Client: The target is an IS110 family transposase from Burkholderia.

Target sequence: MNNEAAARRDGNELTPERVFVGISVTREILEVDVSSLRVILGYRNETYGIESLTDAIAEWAPARIVLESSGGAESHAACALQAARLPVAVAHAHQACDFIAGAAGMPPEGKGARARLLSSLAREFDRYPMCARLAEPLSDPPLQYVQALVQRRRQLARTMMAEYQVLARSHASVRGGIEQTIAFLKGQLGVIDRYCARHVSAQRAELARAMARARRPGSCAPGTGAAEFMRTWRTK

Starting binder: MSVKEFVEILLELARMPEGTLIQVIDRLVDIYGIDVDDVLEYLQREIDKWGFDADNERYLYNVVKKAKEYSERRKRR

The two are predicted to dock like this:
Amino acid sequence: MNNEAAARRDGNELTPERVFVGISVTREILEVDVSSLRVILGYRNETYGIESLTDAIAEWAPARIVLESSGGAESHAACALQAARLPVAVAHAHQACDFIAGAAGMPPEGKGARARLLSSLAREFDRYPMCARLAEPLSDPPLQYVQALVQRRRQLARTMMAEYQVLARSHASVRGGIEQTIAFLKGQLGVIDRYCARHVSAQRAELARAMARARRPGSCAPGTGAAEFMRTWRTK
Amino acid sequence: MSVKEFVEILLELARMPEGTLIQVIDRLVDIYGIDVDDVLEYLQREIDKWGFDADNERYLYNVVKKAKEYSERRKRR
């Protein structure tokens, strides 16, 4: 487990807190808890929302991200986060449910409650790496391909943003040519988006199989209330 | 160009630095003949529909509002 470096003086005052992220997923919505924030963030489960989410999470440099399994609705976000080289793992639904059942003192259900649970789960799996045999979203060959598509999309999007800045400052006589360049770039973005979506959809079954493999119980470090809770949570 | 199409463009531009995006929006609404108030109304409907799950739309709403204010100050000189 590669975690952020910590420096301490007089307890925890100078130590950067390690950041954990939990993402609950529906077909339309990604709800995000960041352990260092006091609010739940909400993004659309579409390309633009997933890109905004990925950029936001990268700024927080999380030690771990746990994304819930949601019948394949999680696949695009999970793959995008992995392709951005973020420490994402997918939690099987029963792992999250068992964690909830074991946390009897948890607040009642509310908006973002599942995301908060998933960020807590990310913290626990980070503490006990043997228990963190969670699914990676993509195996190596599809990951390399999706990473290349994501990188290319970012290059084209930056170029298109620059073209819009040029358009905004352009003399009317040259706007037609600039708009033609923008239209071409939009077409290329559309092609890449279709290829990404196709690949993510094709990997949905592989992710489900990886989730099944990652469910296996493991040993936990002894000694803490959280460690004891994790031990009881991981009965089998 | 429809308001929906314009907002789709802005979603692609949202990673631009905010100050730059404000200036770009100010110019693009003139170039495309877009009513800024219609953009704000569209974004408000999207925010109402999705609630707190509309962080991108809330961000764009605030930026478009700042672009409208920027445009009004610029034109009053």
């Amino acid at each position: 487990m590669n975690n952020e470096a910590a420096a301490r003086r007089d307890g925890n005052e100078l130590t950067p807190e390690r950041v954990f992220v939990g993402i609950s997923v529906t077909r339309e919505i990604l709800e995000v808890d960041v352990s260092s924030l006091r609010v739940i963030l909400g993004y659309r489960n579409e390309t633009y929302g997933i890109e905004s989410l990925t950029d936001a999470i990268a700024e927080w440099a999380p030690a771990r991200i746990v994304l819930e399994s949601s019948g394949g609705a999680e696949s695009h976000a999970a793959c995008a986060l992995q392709a951005a080289r973020l420490p994402v793992a997918v939690a099987h639904a029963h792992q999250a449910c068992d964690f909830i059942a074991g946390a009897a003192g948890m607040p009642p259900e509310g908006k973002g409650a599942r995301a908060r649970l998933l960020s807590s789960l990310a913290r626990e799996f980070d503490r006990y790496p043997m228990c963190a045999r969670l699914a990676e979203p993509l195996s190596d060959p599809p990951l390399q391909y999706v990473q290349a598509l994501v990188q290319r999309r970012r290059q084209l999007a930056r170029t298109m943003m620059a073209e819009y800045q040029v358009l905004a400052r352009s003399h009317a006589s040259v706007r037609g040519g600039i708009e033609q360049t923008i239209a071409f770039l939009k077409g290329q973005l559309g092609v890449i988006d279709r290829y990404c979506a196709r690949h993510v959809s094709a990997q949905r079954a592989e992710l489900a199989r990886a989730m099944a493999r990652a469910r296996r119980p493991g040993s936990c470090a002894p000694g803490t209330g959280a460690a004891e809770f994790m031990r009881t949570w991981r009965t089998k | 160009m429809s308001v929906k199409e314009f907002v789709e463009i802005l979603l692609e531009l949202a990673r631009m630095p905010e100050g730059t995006l404000i200036q770009v929006i100010d110019r693009l609404v003139d170039i495309y003949g877009i009513d800024v108030d219609d953009v704000l109304e569209y974004l408000q409907r999207e925010i109402d529909k999705w609630g707190f799950d509309a962080d991108n739309e809330r961000y764009l709403y605030n930026v478009v509002k700042k672009a409208k204010e920027y445009s009004e100050r610029r034109k009053r000189r």

Consultant: Every structure and outcome here comes from comparing computed models, not from measurement.

Client: The first mutant has E12→K and Y32→Q. Binder E12, in helix 1, forms a salt bridge with target R153 and touches M160; binder Y32, in helix 2, grazes target Y164, L167 and E179. Better, worse or equivalent?

Consultant: Predicted to be far worse, with no reliable pose. Lysine probably repels R153, though neither mutation is tested alone.

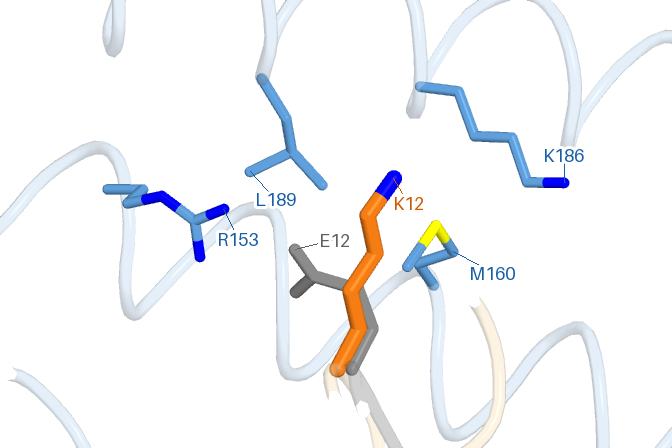
E12→K, old side chain gray and new orange, with target R153, M160, K186 and L189 in blue. These views use one predicted model apiece and draw its polar contacts as dashes; the text follows the consensus of the predictions, so the two can differ.

Client: Binder I9, in helix 1, rests on target Y164, and loop residue D53 on target I29. With I9→K and D53→N, does it hold on as well?

Consultant: No, its predicted hold is far weaker, and its placement uncertain. Putting charge into a hydrophobic contact may be the cost.

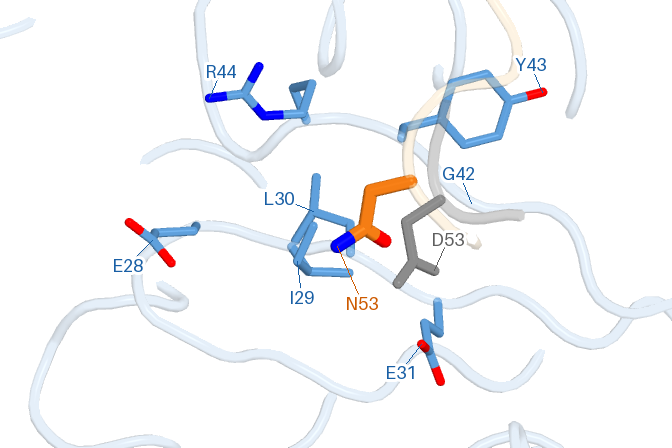
D53→N with target I29, E31, G42 and Y43.

Client: Binder V24, in helix 2, touches target Q165 and A168; loop residue F52 touches target I40 and K111. Do V24→H and F52→W disrupt association?

Consultant: Yes, severely in the prediction, and no clear pose emerges. Either larger side chain might crowd its site.

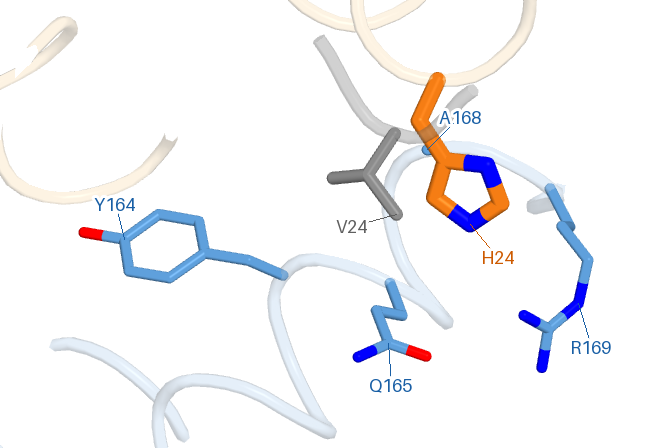
V24→H with target Y164, Q165, A168 and R169.

Client: Any binding penalty from I9→L and E12→R, which alter the contacts with target Y164, R153 and M160?

Consultant: Yes, a large predicted penalty, with no dependable pose. Leucine is conservative, so charge reversal beside R153 is the likelier cause.

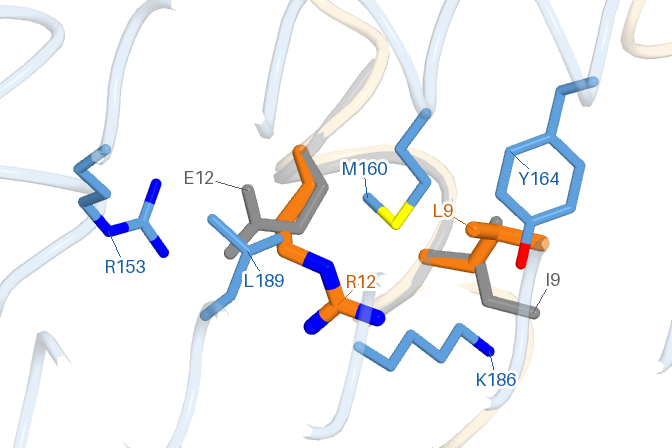
E12→R and I9→L with target R153, M160 and Y164.

Client: Is E12→R with D53→K bad news for binding? The old acids meet target R153 and I29, respectively.

Consultant: Yes, predicted binding suffers greatly. The complex is unresolved, but losing the R153 salt bridge could again contribute.

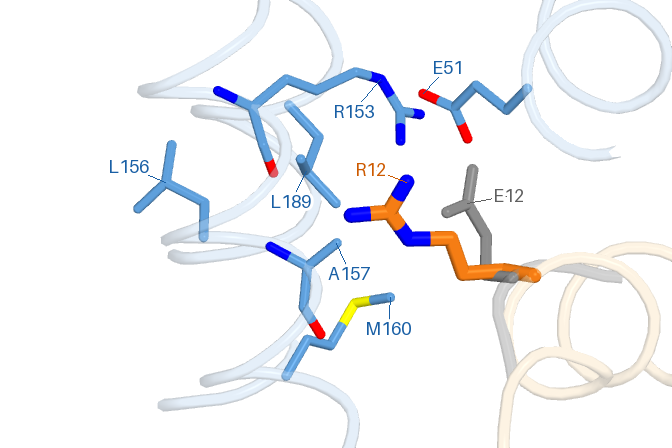
E12→R with target R153, A157 and M160.

Client: Evaluate D53→V with D55→Q. Binder D53 lies against target I29, and binder D55, in helix 4, only brushes target G42.

Consultant: A better binder, by prediction, and the new parent sequence. V53 contacts both I29 and G42, while Q55 hydrogen-bonds to the G42 backbone. Neutral side chains may settle against these target strands more easily than acids, which are costly to strip of water.

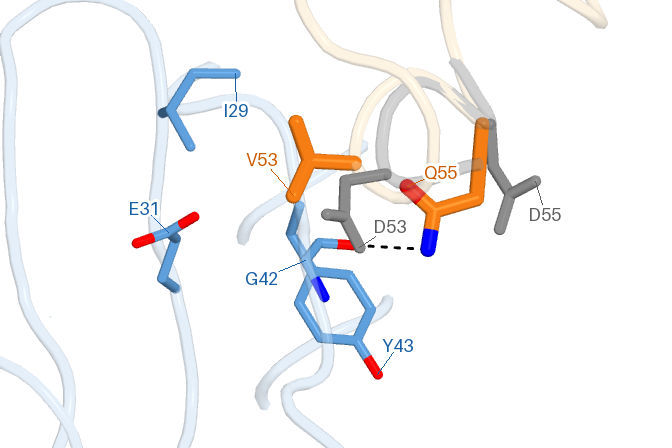
D53→V and D55→Q with target I29, E31, G42 and Y43.

Client: In this parent, loop residue R15 pairs with target E51, and binder F52 covers target I40, L41, G42 and K111. Does the mutant with R15→P and F52→L hold on as well?

Consultant: Yes, about as well in the model, so the parent sequence stays. P15 nestles against target Y48 and M161, while L52 merely skims K111. Gains at one site may offset losses at the other.

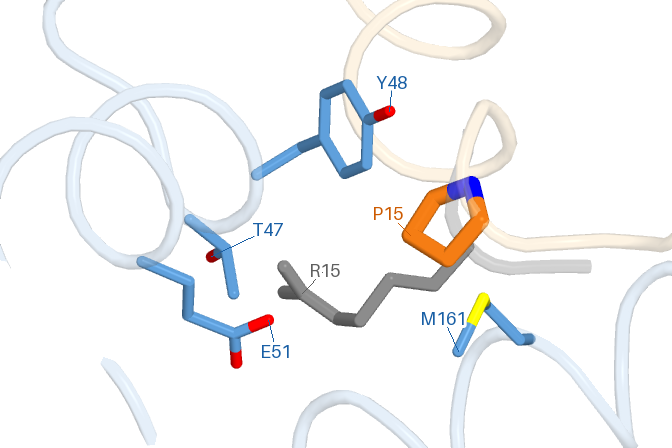
R15→P with target T47, Y48, E51 and M161.

Client: Binder loop residue M16 touches target M161 and Q165, and V53 touches target I29 and G42. Do M16→E and V53→M disrupt association?

Consultant: Yes, predicted association weakens. M53 keeps the same partners, but E16 loses Q165. Elsewhere, binder V24 loses target A168 and binder R15 nears like-charged target R154, although I9 gains target K186. Glutamate may be a poor substitute for methionine's nonpolar packing.

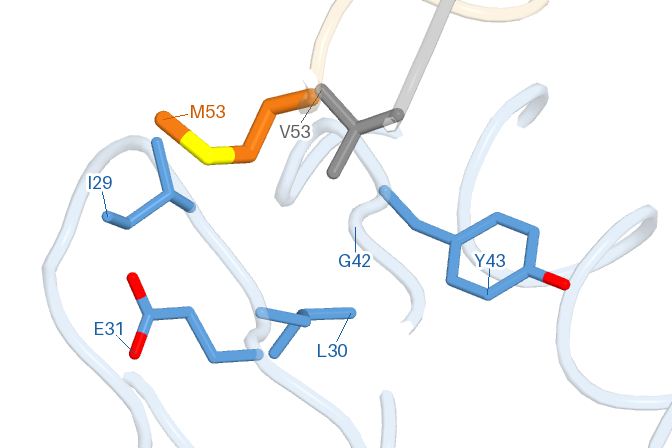
V53→M with target I29, E31, G42 and Y43.

Client: Any penalty from A14→R and V53→H? Binder A14, in helix 1, has no lasting contact, while V53 sits on target I29 and G42.

Consultant: None; it's a predicted bonus, and this becomes the parent sequence. R14 lies against target Y48, hydrogen-bonds to its backbone and to S52, and forms a salt bridge with E51. H53 keeps valine's partners, adds target Y43 and hydrogen-bonds to target E31. Binder E12 also gains Y48, and Q55 gains Y43. Both mutations plausibly help by reaching unused polar partners.

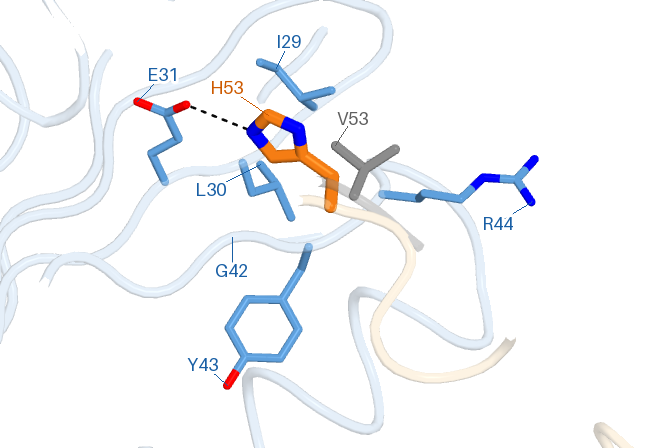
V53→H with target I29, E31, G42 and Y43.

Client: Binder E8, in helix 1, grazes target Y48. Binder R27, in helix 2, touches target A168 and hydrogen-bonds to its backbone, near like-charged R175. Are E8→K and R27→M bad news?

Consultant: Yes, expected binding falls sharply, leaving no trustworthy pose. Any relief from repulsion by R175 seems outweighed, but the contacts don't show why.

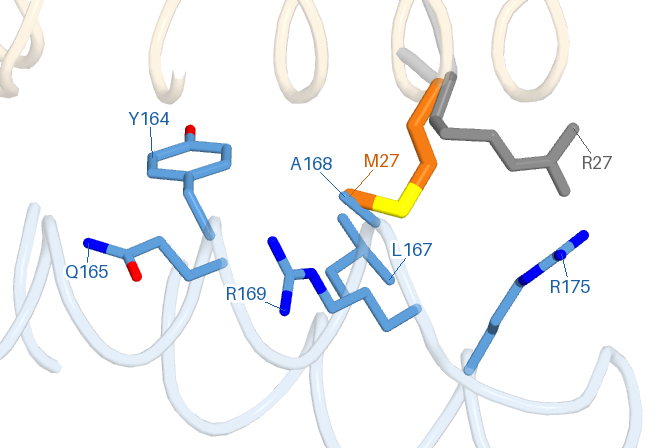
R27→M with target Y164, A168, R169 and R175.

Client: Evaluate L11→A with R27→M. Binder L11, in helix 1, leans on target Y48, and R27 on target A168.

Consultant: A far worse binder in the prediction, without a settled pose. Alanine may be too short to cover Y48, though the repeated R27→M is also suspect.

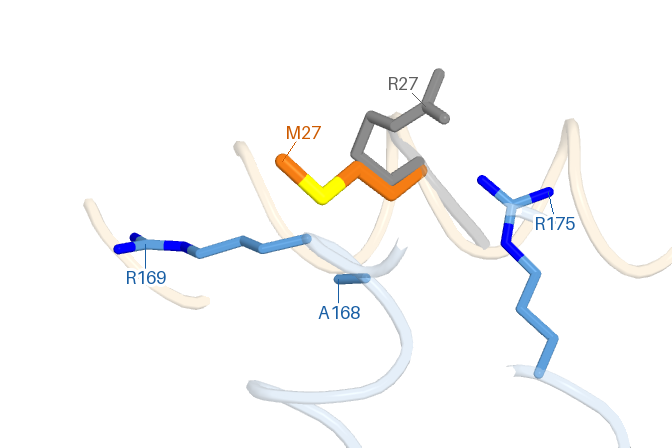
R27→M with target A168, R169 and R175.

Client: Binder R14 engages target Y48, E51 and S52, and R27 engages target A168. Does the hold survive R14→L and R27→W?

Consultant: No, the modelled hold is much weaker, and no placement is convincing. Leucine cannot make R14's polar bonds, and tryptophan may fit poorly beside A168.

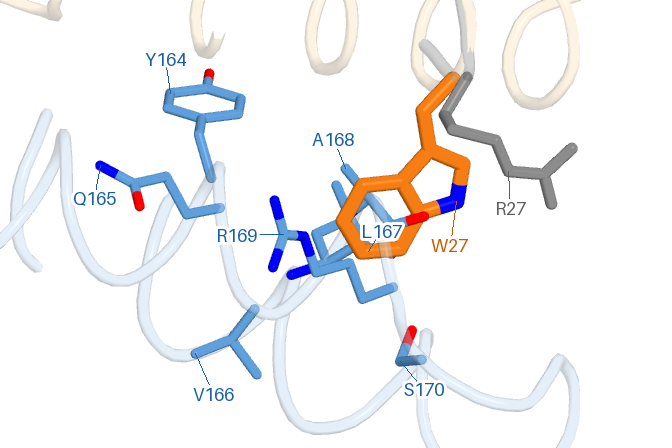
R27→W with target L167, A168, R169 and S170.

Client: Binder F52 covers target I40 through G42 and K111. Binder N56, in helix 4, hydrogen-bonds to target S52 and the Y48 backbone. Do F52→N and N56→H disrupt association?

Consultant: Yes, heavily, as computed. N52 finds no stable partner, H56 touches Y48 without either hydrogen bond, and binder E12 loses target Y48 and R153. Lost packing and hydrogen bonding together probably loosen the wider interface.

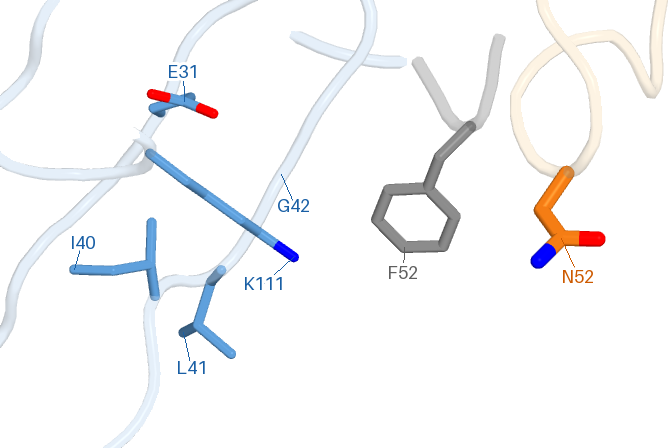
F52→N with target I40, L41, G42 and K111.

Client: Any penalty from R27→K and W50→Y? R27 bonds to target A168, and binder W50, in helix 3, rests on target E28, I29 and R44.

Consultant: None predicted, and no bonus either, so the parent sequence stands. K27 touches A168 without the hydrogen bond, suggesting that bond is dispensable. Y50 keeps only R44 but hydrogen-bonds to it, which may compensate.

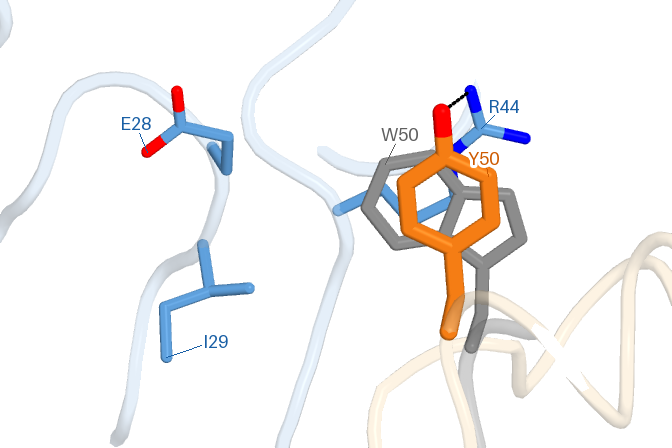
W50→Y with target E28, I29 and R44.

Client: Are I9→F and E12→Q bad news? I9 meets target Y164, while E12 now meets target Y48, R153 and M160.

Consultant: Yes, predicted binding suffers badly, with no credible pose. Glutamine has glutamate's size but cannot form the salt bridge, and phenylalanine may crowd Y164. Either could be responsible.

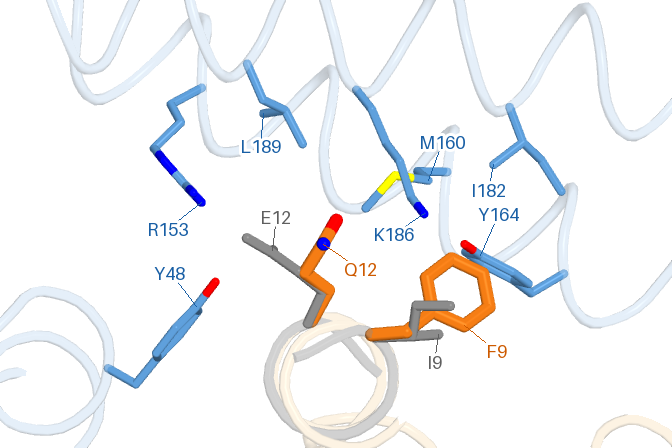
E12→Q and I9→F with target Y48, R153, M160 and Y164.

Client: Evaluate I9→Y with V24→S. I9 contacts target Y164, and V24 contacts target Q165 and A168.

Consultant: Far worse, by prediction. Neither new residue keeps a consistent contact, and binder E12, T20 and R27 lose their salt bridge or packing with target R153, Q165 and A168, respectively. This target helix seems to prefer compact, nonpolar partners at 9 and 24.

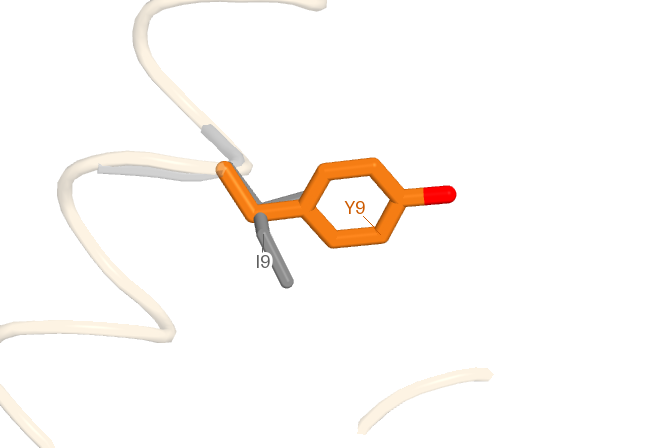
I9→Y, with no target residue near enough to be drawn.

Client: Which design ranks best overall?

Consultant: The one carrying A14→R, D53→H and D55→Q, predicted to bind far better than the start, with a confidently modelled interface.

Its sequence: MSVKEFVEILLELRRMPEGTLIQVIDRLVDIYGIDVDDVLEYLQREIDKWGFHAQNERYLYNVVKKAKEYSERRKRR

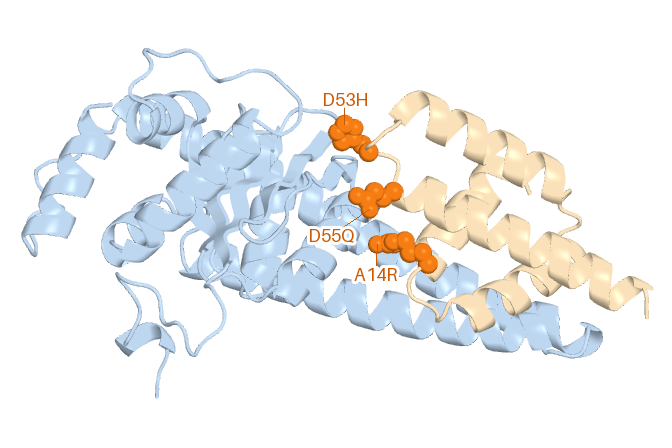
The final complex, target pale blue and binder pale orange, with binder R14, H53 and Q55 as orange spheres.

Client: What does this target want from a binder?

Consultant: The predictions favor an acid at binder position 12 facing target R153, and nonpolar packing from I9, L13, M16, V24 and L28 along the target helix from M161 to A168. Around target Y48, E51 and S52, they favor L11 for packing, with R14 and N56 for polar bonds. Against the target's strands, they favor an aromatic at 50, a hydrophobic residue at 52, and hydrogen-bonding H53 and Q55 in place of acids. Position 27 appears to accept arginine or lysine.

They disfavor removing or reversing the charge at 12, replacing I9 or V24, putting methionine or tryptophan at 27, and making 16 acidic or 52 small and polar. Because the mutations come in pairs, each single-position preference remains an inference.